# Mutating a helical minibinder against a Sciscionella DUF1707 protein

The target is a DUF1707 SHOCT-like domain-containing protein from Sciscionella, and the sequence used here may represent a single domain of it.

Target sequence: MRDDHVRASDEEREATLEVLKEAMANGMLDINEFDERSARVMASRTRGELAEVVADLPITGGAPTPEDNRTVEFTGTFNSVKRKGDWDVPRRIMIRKNMGSTELDFTEANIAHPVVDIEIEVNGGSLQMRVPDEASVDFNGVELTLASAEDHRKRPPQQGKPHFRLTGAMRVGSIEVRGRPWRPFTRKR

The site is a surface of strands and loops, approached by a 63-residue minibinder mainly through its first and third helices.

Starting binder sequence: SNEGETEEERYERMMEAIDLLDHVEELRPDLKEELDELKRKVRKAESIREIVELMLEFIDRVQ

Predicted complex (target, then binder):
């Protein structure tokens, strides 16, 4: 919510430096500008300051602006919600459900953030996630009462890209994580 | 939405509720008798609202 004022971690500074290295490798920065921006990264105290250093670089996935409302909220009392295709994945997703299911397909989505936080407050229902093969999903932060969580991928990465971090609580239901479905007649776009 | 226009949605909600209760039974087989009764009520429900009310009442009792 006020993520641009949150203090940046050392890991976040290192990730921003990797963005700068990629930009230089792609010819978007010369060595002098890389040095200047790297110094700004190391001097940054907040996530907003880090975002400003790379705001104009397209290979950062067009990092969301620090001031935006990048919390997408899926709420409902009696409905199922589905999101798929090439949607833009925010840094933070909020799921608040009394009853119903949420299906989020990230396999064709635009994911600009190395970490996507998903906060869950679900009384009854399921969360179905399809994620890229290289992604990791951590649901240890979700309190499960009469619920379970399982990553059905054969060898899910523990620290993948992107990393989905789930927190909150689910009273009755399940969290099911799957990879990209195999499609014998996949069409190119 | 109107219940008549959402007959397929009501069936889907019923099946989701049944699947949830089957999952709860797997986690807590000691609740089998109560879950069987609740599943019967859910299958007879005539609206999505009724399904959700039955499920939320159960969720409140189990804690």

The target's loops supply the hydrophobic side chains of Phe78, Met99, Leu146 and Val172. Its strands contribute mostly small or polar residues, including Asn123, Gly125, Thr145, Ser148 and Arg171.

Every structure and every effect on binding described here is computed, not measured. Each trial mutates the best design so far, called the incumbent. Residues numbered up to 63 belong to the binder, and higher numbers to the target.

## Trial 1: p.Leu56Tyr and p.Gln63Glu

Introducing p.Leu56Tyr and p.Gln63Glu leaves predicted affinity about the same. Tyr56 rests against target Asn98, which leucine only grazed, but Glu63 has less contact with target Arg171 than glutamine did, despite its complementary charge. Elsewhere, Val24 and Val62 gain contacts while Arg13 loses its hydrogen bond to target Ser80. These changes may offset one another, and the starting design remains the incumbent.

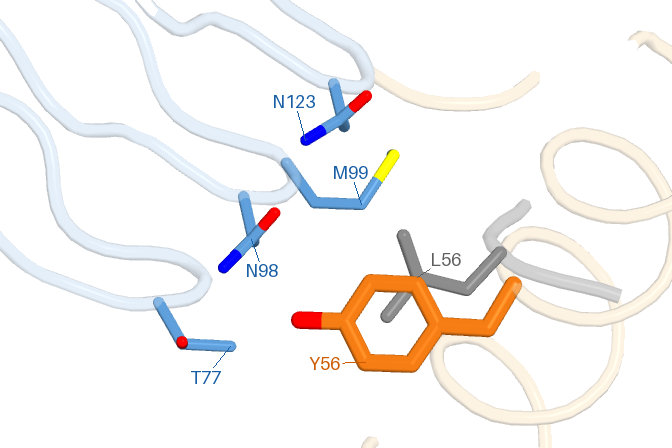
The p.Leu56Tyr mutation, with the old side chain in gray, the new one in orange, and target Thr77, Asn98, Met99 and Asn123 in blue. Here and below, any dashes link polar atoms that lie close in one sampled model; the text goes by what most predictions agree on, which may be fewer bonds.

## Trial 2: p.His23Ala and p.Arg28Ile

The pair p.His23Ala and p.Arg28Ile gives a predicted loss. His23, in helix 1, hydrogen-bonds to target Ser148 and lies against Gly173 and Ser174, whereas alanine keeps no stable contact. In the binder's loop, Ile28 meets target Leu146 as arginine did. Removing the histidine ring is therefore the likelier cause, and neither mutation is kept.

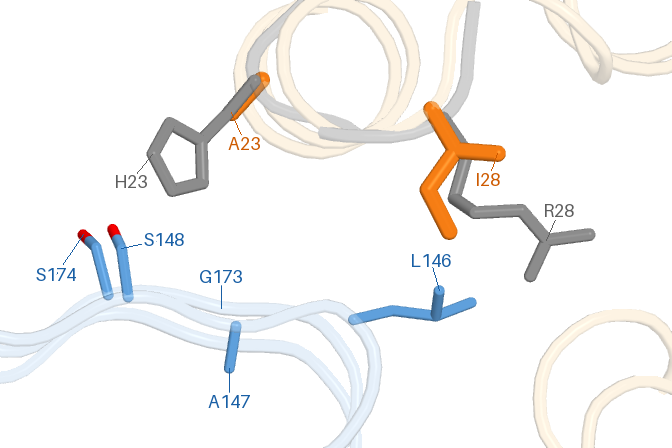
The p.His23Ala and p.Arg28Ile mutations beside target Leu146, Ser148, Gly173 and Ser174.

## Trial 3: p.Leu20Val and p.Asp60Leu

With p.Leu20Val and p.Asp60Leu, predicted affinity decreases. In the incumbent, Leu20 covers target Gly124 and Gly125, while Asp60 only brushes target Arg171. Glycines leave their backbone accessible, and valine may be too short to reach it. The variant cannot be placed reliably on the target, however, so this is conjecture. The incumbent stays.

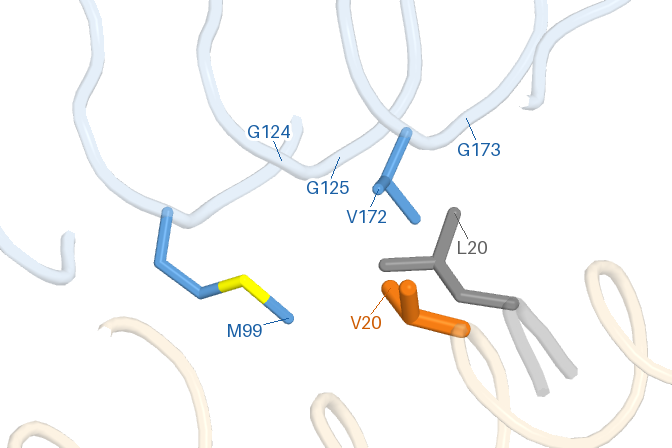
Position of p.Leu20Val near target Met99, Gly124, Gly125 and Val172.

## Trial 4: p.Ile51Leu and p.Gln63Ser

Combining p.Ile51Leu with p.Gln63Ser is computed to be favorable. At the binder's C-terminus, glutamine leaned on target Arg171; the smaller serine hydrogen-bonds to it and also touches Thr145. Binder Leu56 now meets target Asn123. Position 51 has no consistent target contact before or after, which points toward serine, although an effect of Leu51 on the binder's own packing is possible. Both mutations enter the incumbent.

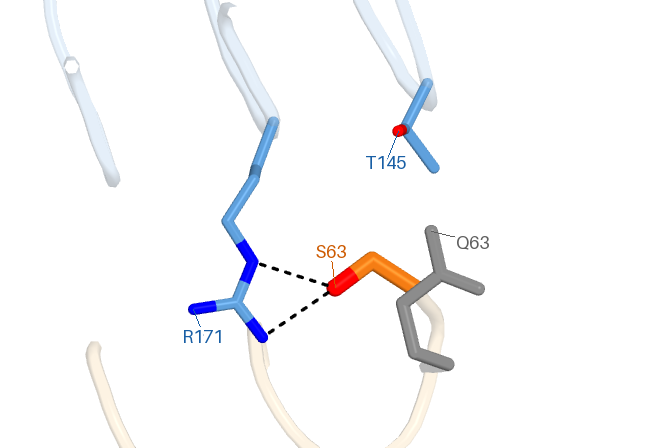
The p.Gln63Ser mutation with target Thr145 and Arg171.

## Trial 5: p.Arg13Met, p.Glu16Asp and p.Val62Ile

A design carrying p.Arg13Met, p.Glu16Asp and p.Val62Ile is expected to be a weaker binder. Met13 preserves contact with target Phe78, as Ile62 does with Leu146. Asp16 retains the hydrogen bond to target Ser80 but, one carbon shorter than glutamate, no longer lies against Phe78. Binder Ser63 also leaves target Thr145. The reduced packing may explain the result, and all three mutations are dropped.

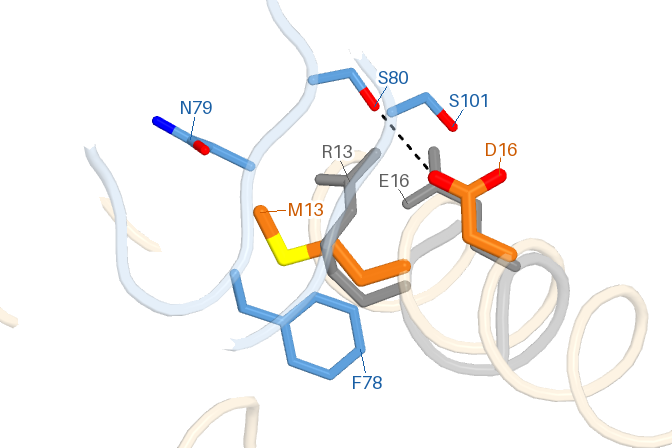
The p.Arg13Met and p.Glu16Asp mutations near target Phe78, Asn79 and Ser80.

## Trial 6: p.Val24Ala and p.Val52Arg

Together, p.Val24Ala and p.Val52Arg are computed to be roughly neutral. Arg52 maintains valine's contacts with target Thr77 and Phe78, plausibly through its aliphatic stem. Ala24 gives up target Val172 and only skims Leu146. Binder Leu20 and Phe58 pick up target Met99 and Leu146, respectively, perhaps compensating for contacts lost by Glu16 and His23. The incumbent is unchanged.

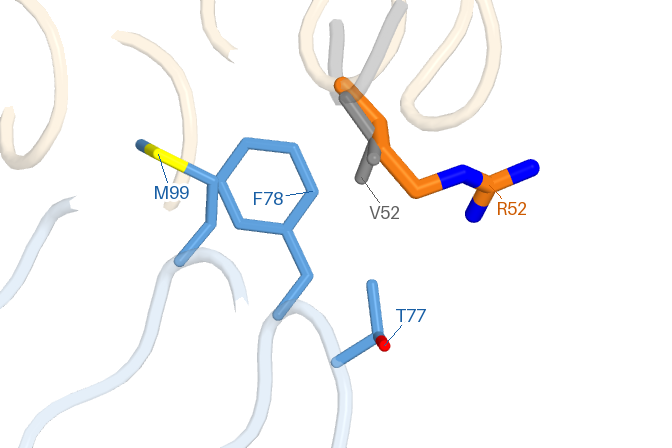
The p.Val52Arg mutation alongside target Thr77, Phe78 and Met99.

## Trial 7: p.Ala17Ile, p.Val24Ala and p.Val52Leu

Predicted affinity increases with p.Ala17Ile, p.Val24Ala and p.Val52Leu. Ile17 extends from helix 1 onto target Phe78, which alanine scarcely reached, while Leu52 holds Thr77 and Phe78 from helix 3. Ala24 trades target Val172 for Leu146, where binder Phe58 joins it. Arg13 gains a hydrogen bond to the target's Phe78 backbone, although Glu16 loses its hold on Phe78 and Ser80.

Better coverage of two hydrophobic target residues is a reasonable explanation. Ala24 also appeared in the neutral sixth trial, suggesting that Ile17 or Leu52 matters, but neither is tested alone. All three are carried forward.

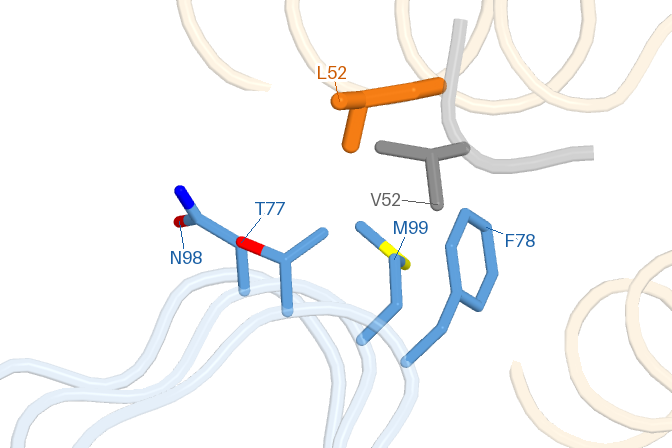
The p.Val52Leu mutation with target Thr77, Phe78, Asn98 and Met99.

## Trial 8: p.Leu52Met and p.Ile59Leu

The mutations p.Leu52Met and p.Ile59Leu bring a large predicted loss. Met52 touches the same target residues as leucine. Leu59 keeps target Asn123 and Val172 but loses Arg171, and both the Arg13 hydrogen bond to Phe78 and the Phe58 contact with Leu146 disappear. Glu16 regains its bond to target Ser80, evidently without compensating. Isoleucine's branch near the backbone may fit position 59 better, though the flexible methionine could share the blame. Both are rejected.

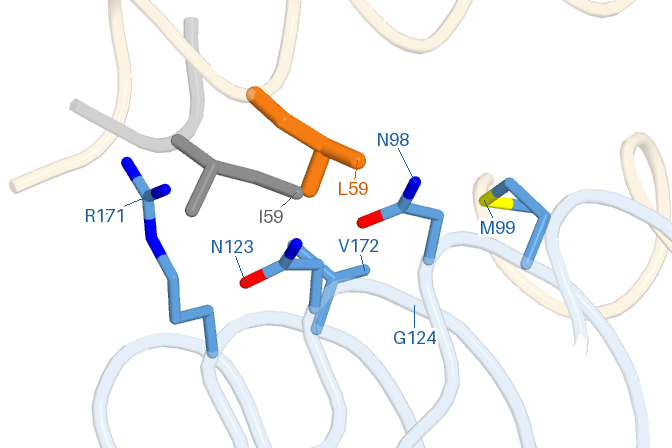
The p.Ile59Leu mutation among target Asn123, Arg171 and Val172.

## Trial 9: p.Leu20Ile and p.Val62Arg

Pairing p.Leu20Ile with p.Val62Arg is computed to be strongly unfavorable. Ile20 stays on target Gly125 but exchanges Gly124 for Val172. Near the end of helix 3, valine sat against target Thr145 and Leu146, whereas arginine makes only glancing contact with Leu146. A long, charged side chain probably suits this patch poorly, and the shift at position 20 may add to the cost. The incumbent stands.

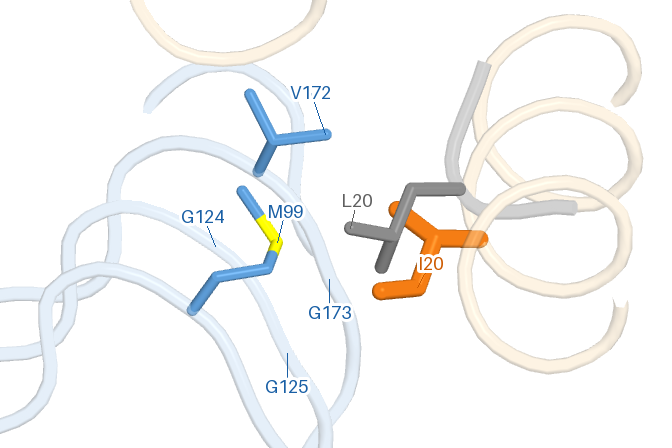
The p.Leu20Ile mutation near target Gly124, Gly125 and Val172.

## Trial 10: p.Leu52His and p.Val62Tyr

After p.Leu52His and p.Val62Tyr, predicted affinity decreases sharply. The more polar His52 still meets target Thr77 and Phe78, but binder Arg13 loses its bond to the Phe78 backbone. Tyr62, despite its size, hardly engages target Thr145 and Leu146. Position 62 again seems to prefer a compact side chain, although histidine's effect cannot be separated. Neither mutation is retained.

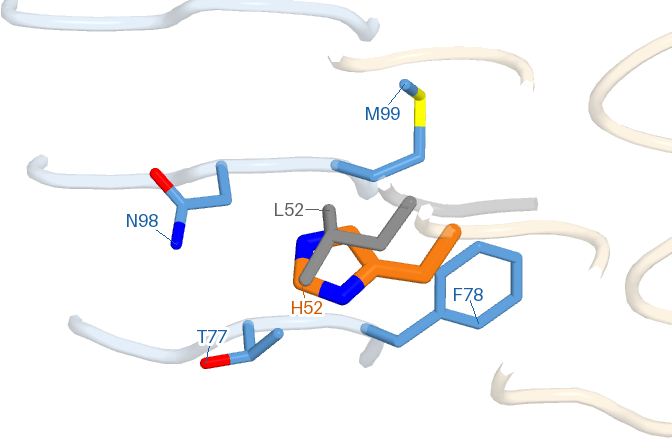
The p.Leu52His mutation beside target Thr77, Phe78, Asn98 and Met99.

## Trial 11: p.Arg13Tyr and p.Ala24Ile

The variant with p.Arg13Tyr and p.Ala24Ile is expected to be a much weaker binder. Tyr13 spreads across target Phe78, Asn79 and Ser80, bonding to the backbone of Ser80 instead of Phe78. Ile24 adds target Val172 to its Leu146 contact. Meanwhile, binder Leu20 moves off target Gly124 and Gly125 onto Val172 and Gly173. The added bulk may reseat helix 1, costing more than the new contacts return. The incumbent is kept.

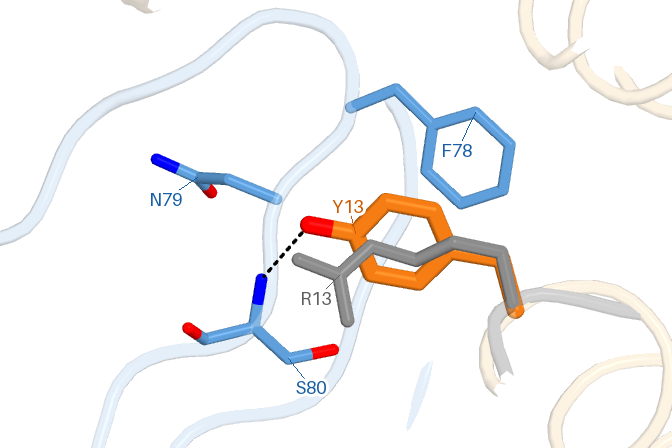
The p.Arg13Tyr mutation at target Phe78, Asn79 and Ser80, with the old binder superimposed on the new pose.

## Trial 12: p.Glu16Asn and p.Leu31Met

Making p.Glu16Asn and p.Leu31Met yields a predicted gain. From the binder's loop, the longer Met31 settles against target Leu146, which leucine only brushed. Glu16 had just a marginal contact with target Phe78, and Asn16 makes no persistent one. Fuller burial of Leu146 is the visible explanation, though removing a negative charge could also help. This variant becomes the incumbent.

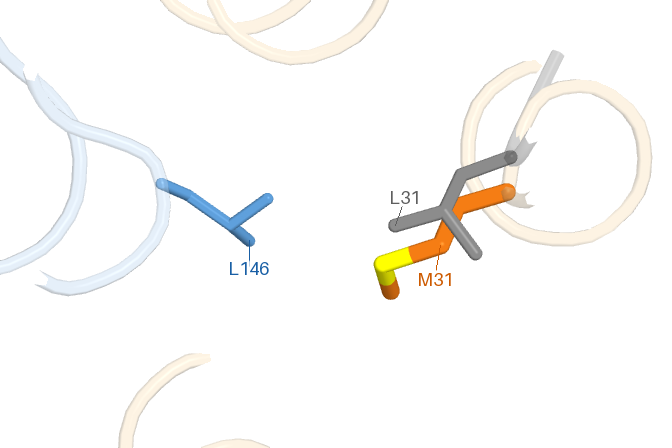
The p.Leu31Met mutation next to target Leu146.

## Trial 13: p.Arg13Glu, p.Arg28Leu and p.Met55Tyr

For p.Arg13Glu, p.Arg28Leu and p.Met55Tyr, the predicted loss is large. Glu13 still touches target Phe78 but lacks arginine's hydrogen-bond donors, and the backbone bond is gone. Leu28 preserves contact with target Leu146. Tyr55 reaches beyond target Met99 to Asn123 and Gly124, where its rigid ring may fit less comfortably than methionine. The charge reversal, lost bond or extra bulk could each contribute, and the set is discarded.

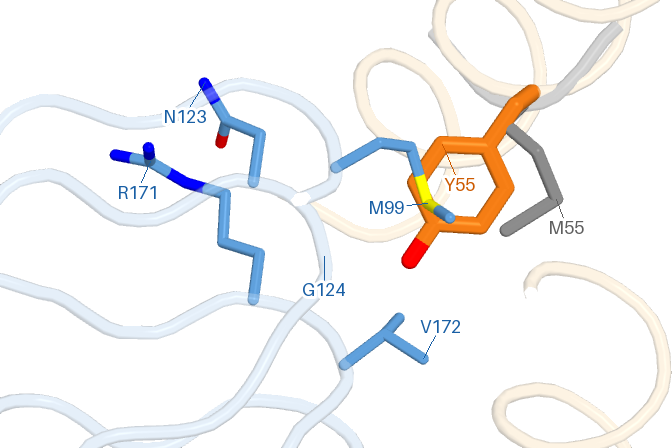
The p.Met55Tyr mutation with target Met99, Asn123 and Gly124.

## Trial 14: p.Ile48Val and p.Leu51Gln

The helix 3 mutations p.Ile48Val and p.Leu51Gln are computed to be unfavorable. Val48 still rests on target Phe78, and position 51 remains at its fringe, so the direct contacts explain little. Binder Arg13 does lose its bond to the Phe78 backbone, perhaps because smaller or more polar side chains loosen this region. The incumbent carries on.

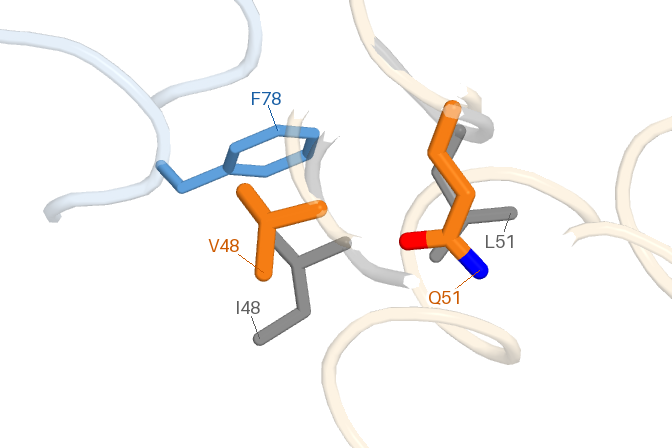
The p.Ile48Val and p.Leu51Gln mutations around target Phe78.

## Trial 15: p.Ile17Thr and p.Ile59Val

Predicted affinity decreases with p.Ile17Thr and p.Ile59Val. Thr17 keeps target Met99 but loses Phe78, while Val59 keeps target Asn123 and Arg171 but loses Val172. The Arg13 bond to Phe78 also goes. New contacts from binder Leu20, Leu51 and Phe58 apparently fail to make up for shortening both isoleucines, and neither mutation is adopted.

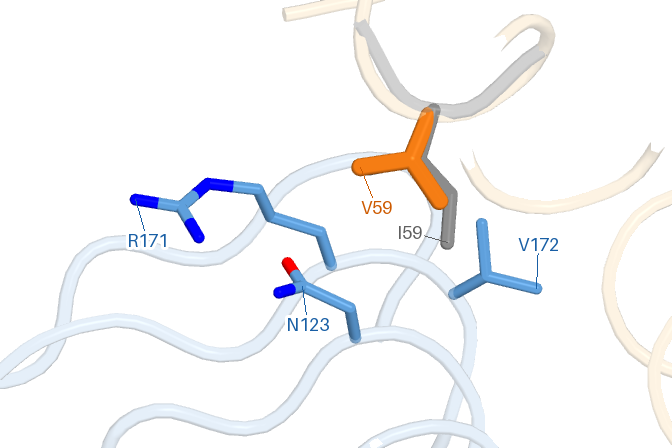
The p.Ile59Val mutation at target Asn123, Arg171 and Val172, with the old binder overlaid on the new pose.

## The resulting design

The best design is the incumbent from trial 12, carrying p.Glu16Asn, p.Ala17Ile, p.Val24Ala, p.Leu31Met, p.Ile51Leu, p.Val52Leu and p.Gln63Ser. It is expected to be a much stronger binder than the starting design, and its interface is modelled with confidence.

Final binder sequence: SNEGETEEERYERMMNIIDLLDHAEELRPDMKEELDELKRKVRKAESIRELLELMLEFIDRVS

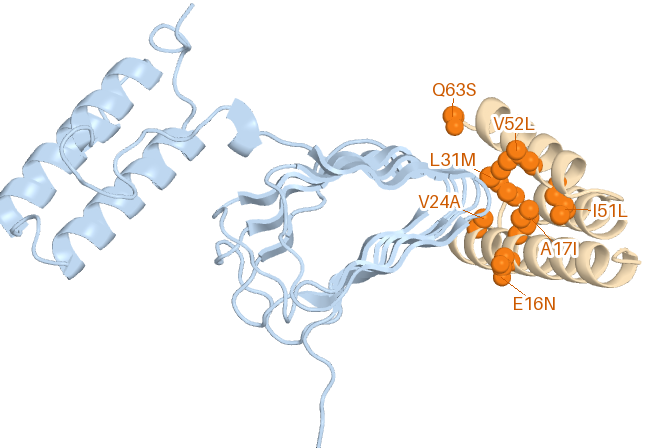
The whole final complex, with the target in pale blue, the binder in pale orange, and side chains that differ from the start as orange spheres.

## What this target wants from a binder

The predictions favor close hydrophobic coverage of target Phe78 and Leu146. Binder Ile17, Ile48 and Leu52 gather around Phe78, with Arg13 hydrogen-bonding to its backbone. Binder Ala24, Leu27, Arg28, Met31, Phe58 and Val62 surround Leu146.

Across the rest of the site, they favor Leu20 over target Gly124 and Gly125, a flexible Met55 on Met99, and Ile59 against Asn123, Arg171 and Val172. Binder His23 supplies a polar partner for target Ser148. Ser63 accompanies a predicted gain, but its contacts do not persist in the final model.

Because mutations were tried in groups, preferences at single positions remain inferences. The predictions argue against shortening positions 17, 20, 23, 48 or 59, changing the branching at 20 or 59, replacing Arg13, and placing bulky residues at 24, 55 or 62. They favor side chains that fill space around the target's hydrophobic loops while leaving Leu20 seated and the Arg13 and His23 hydrogen bonds intact.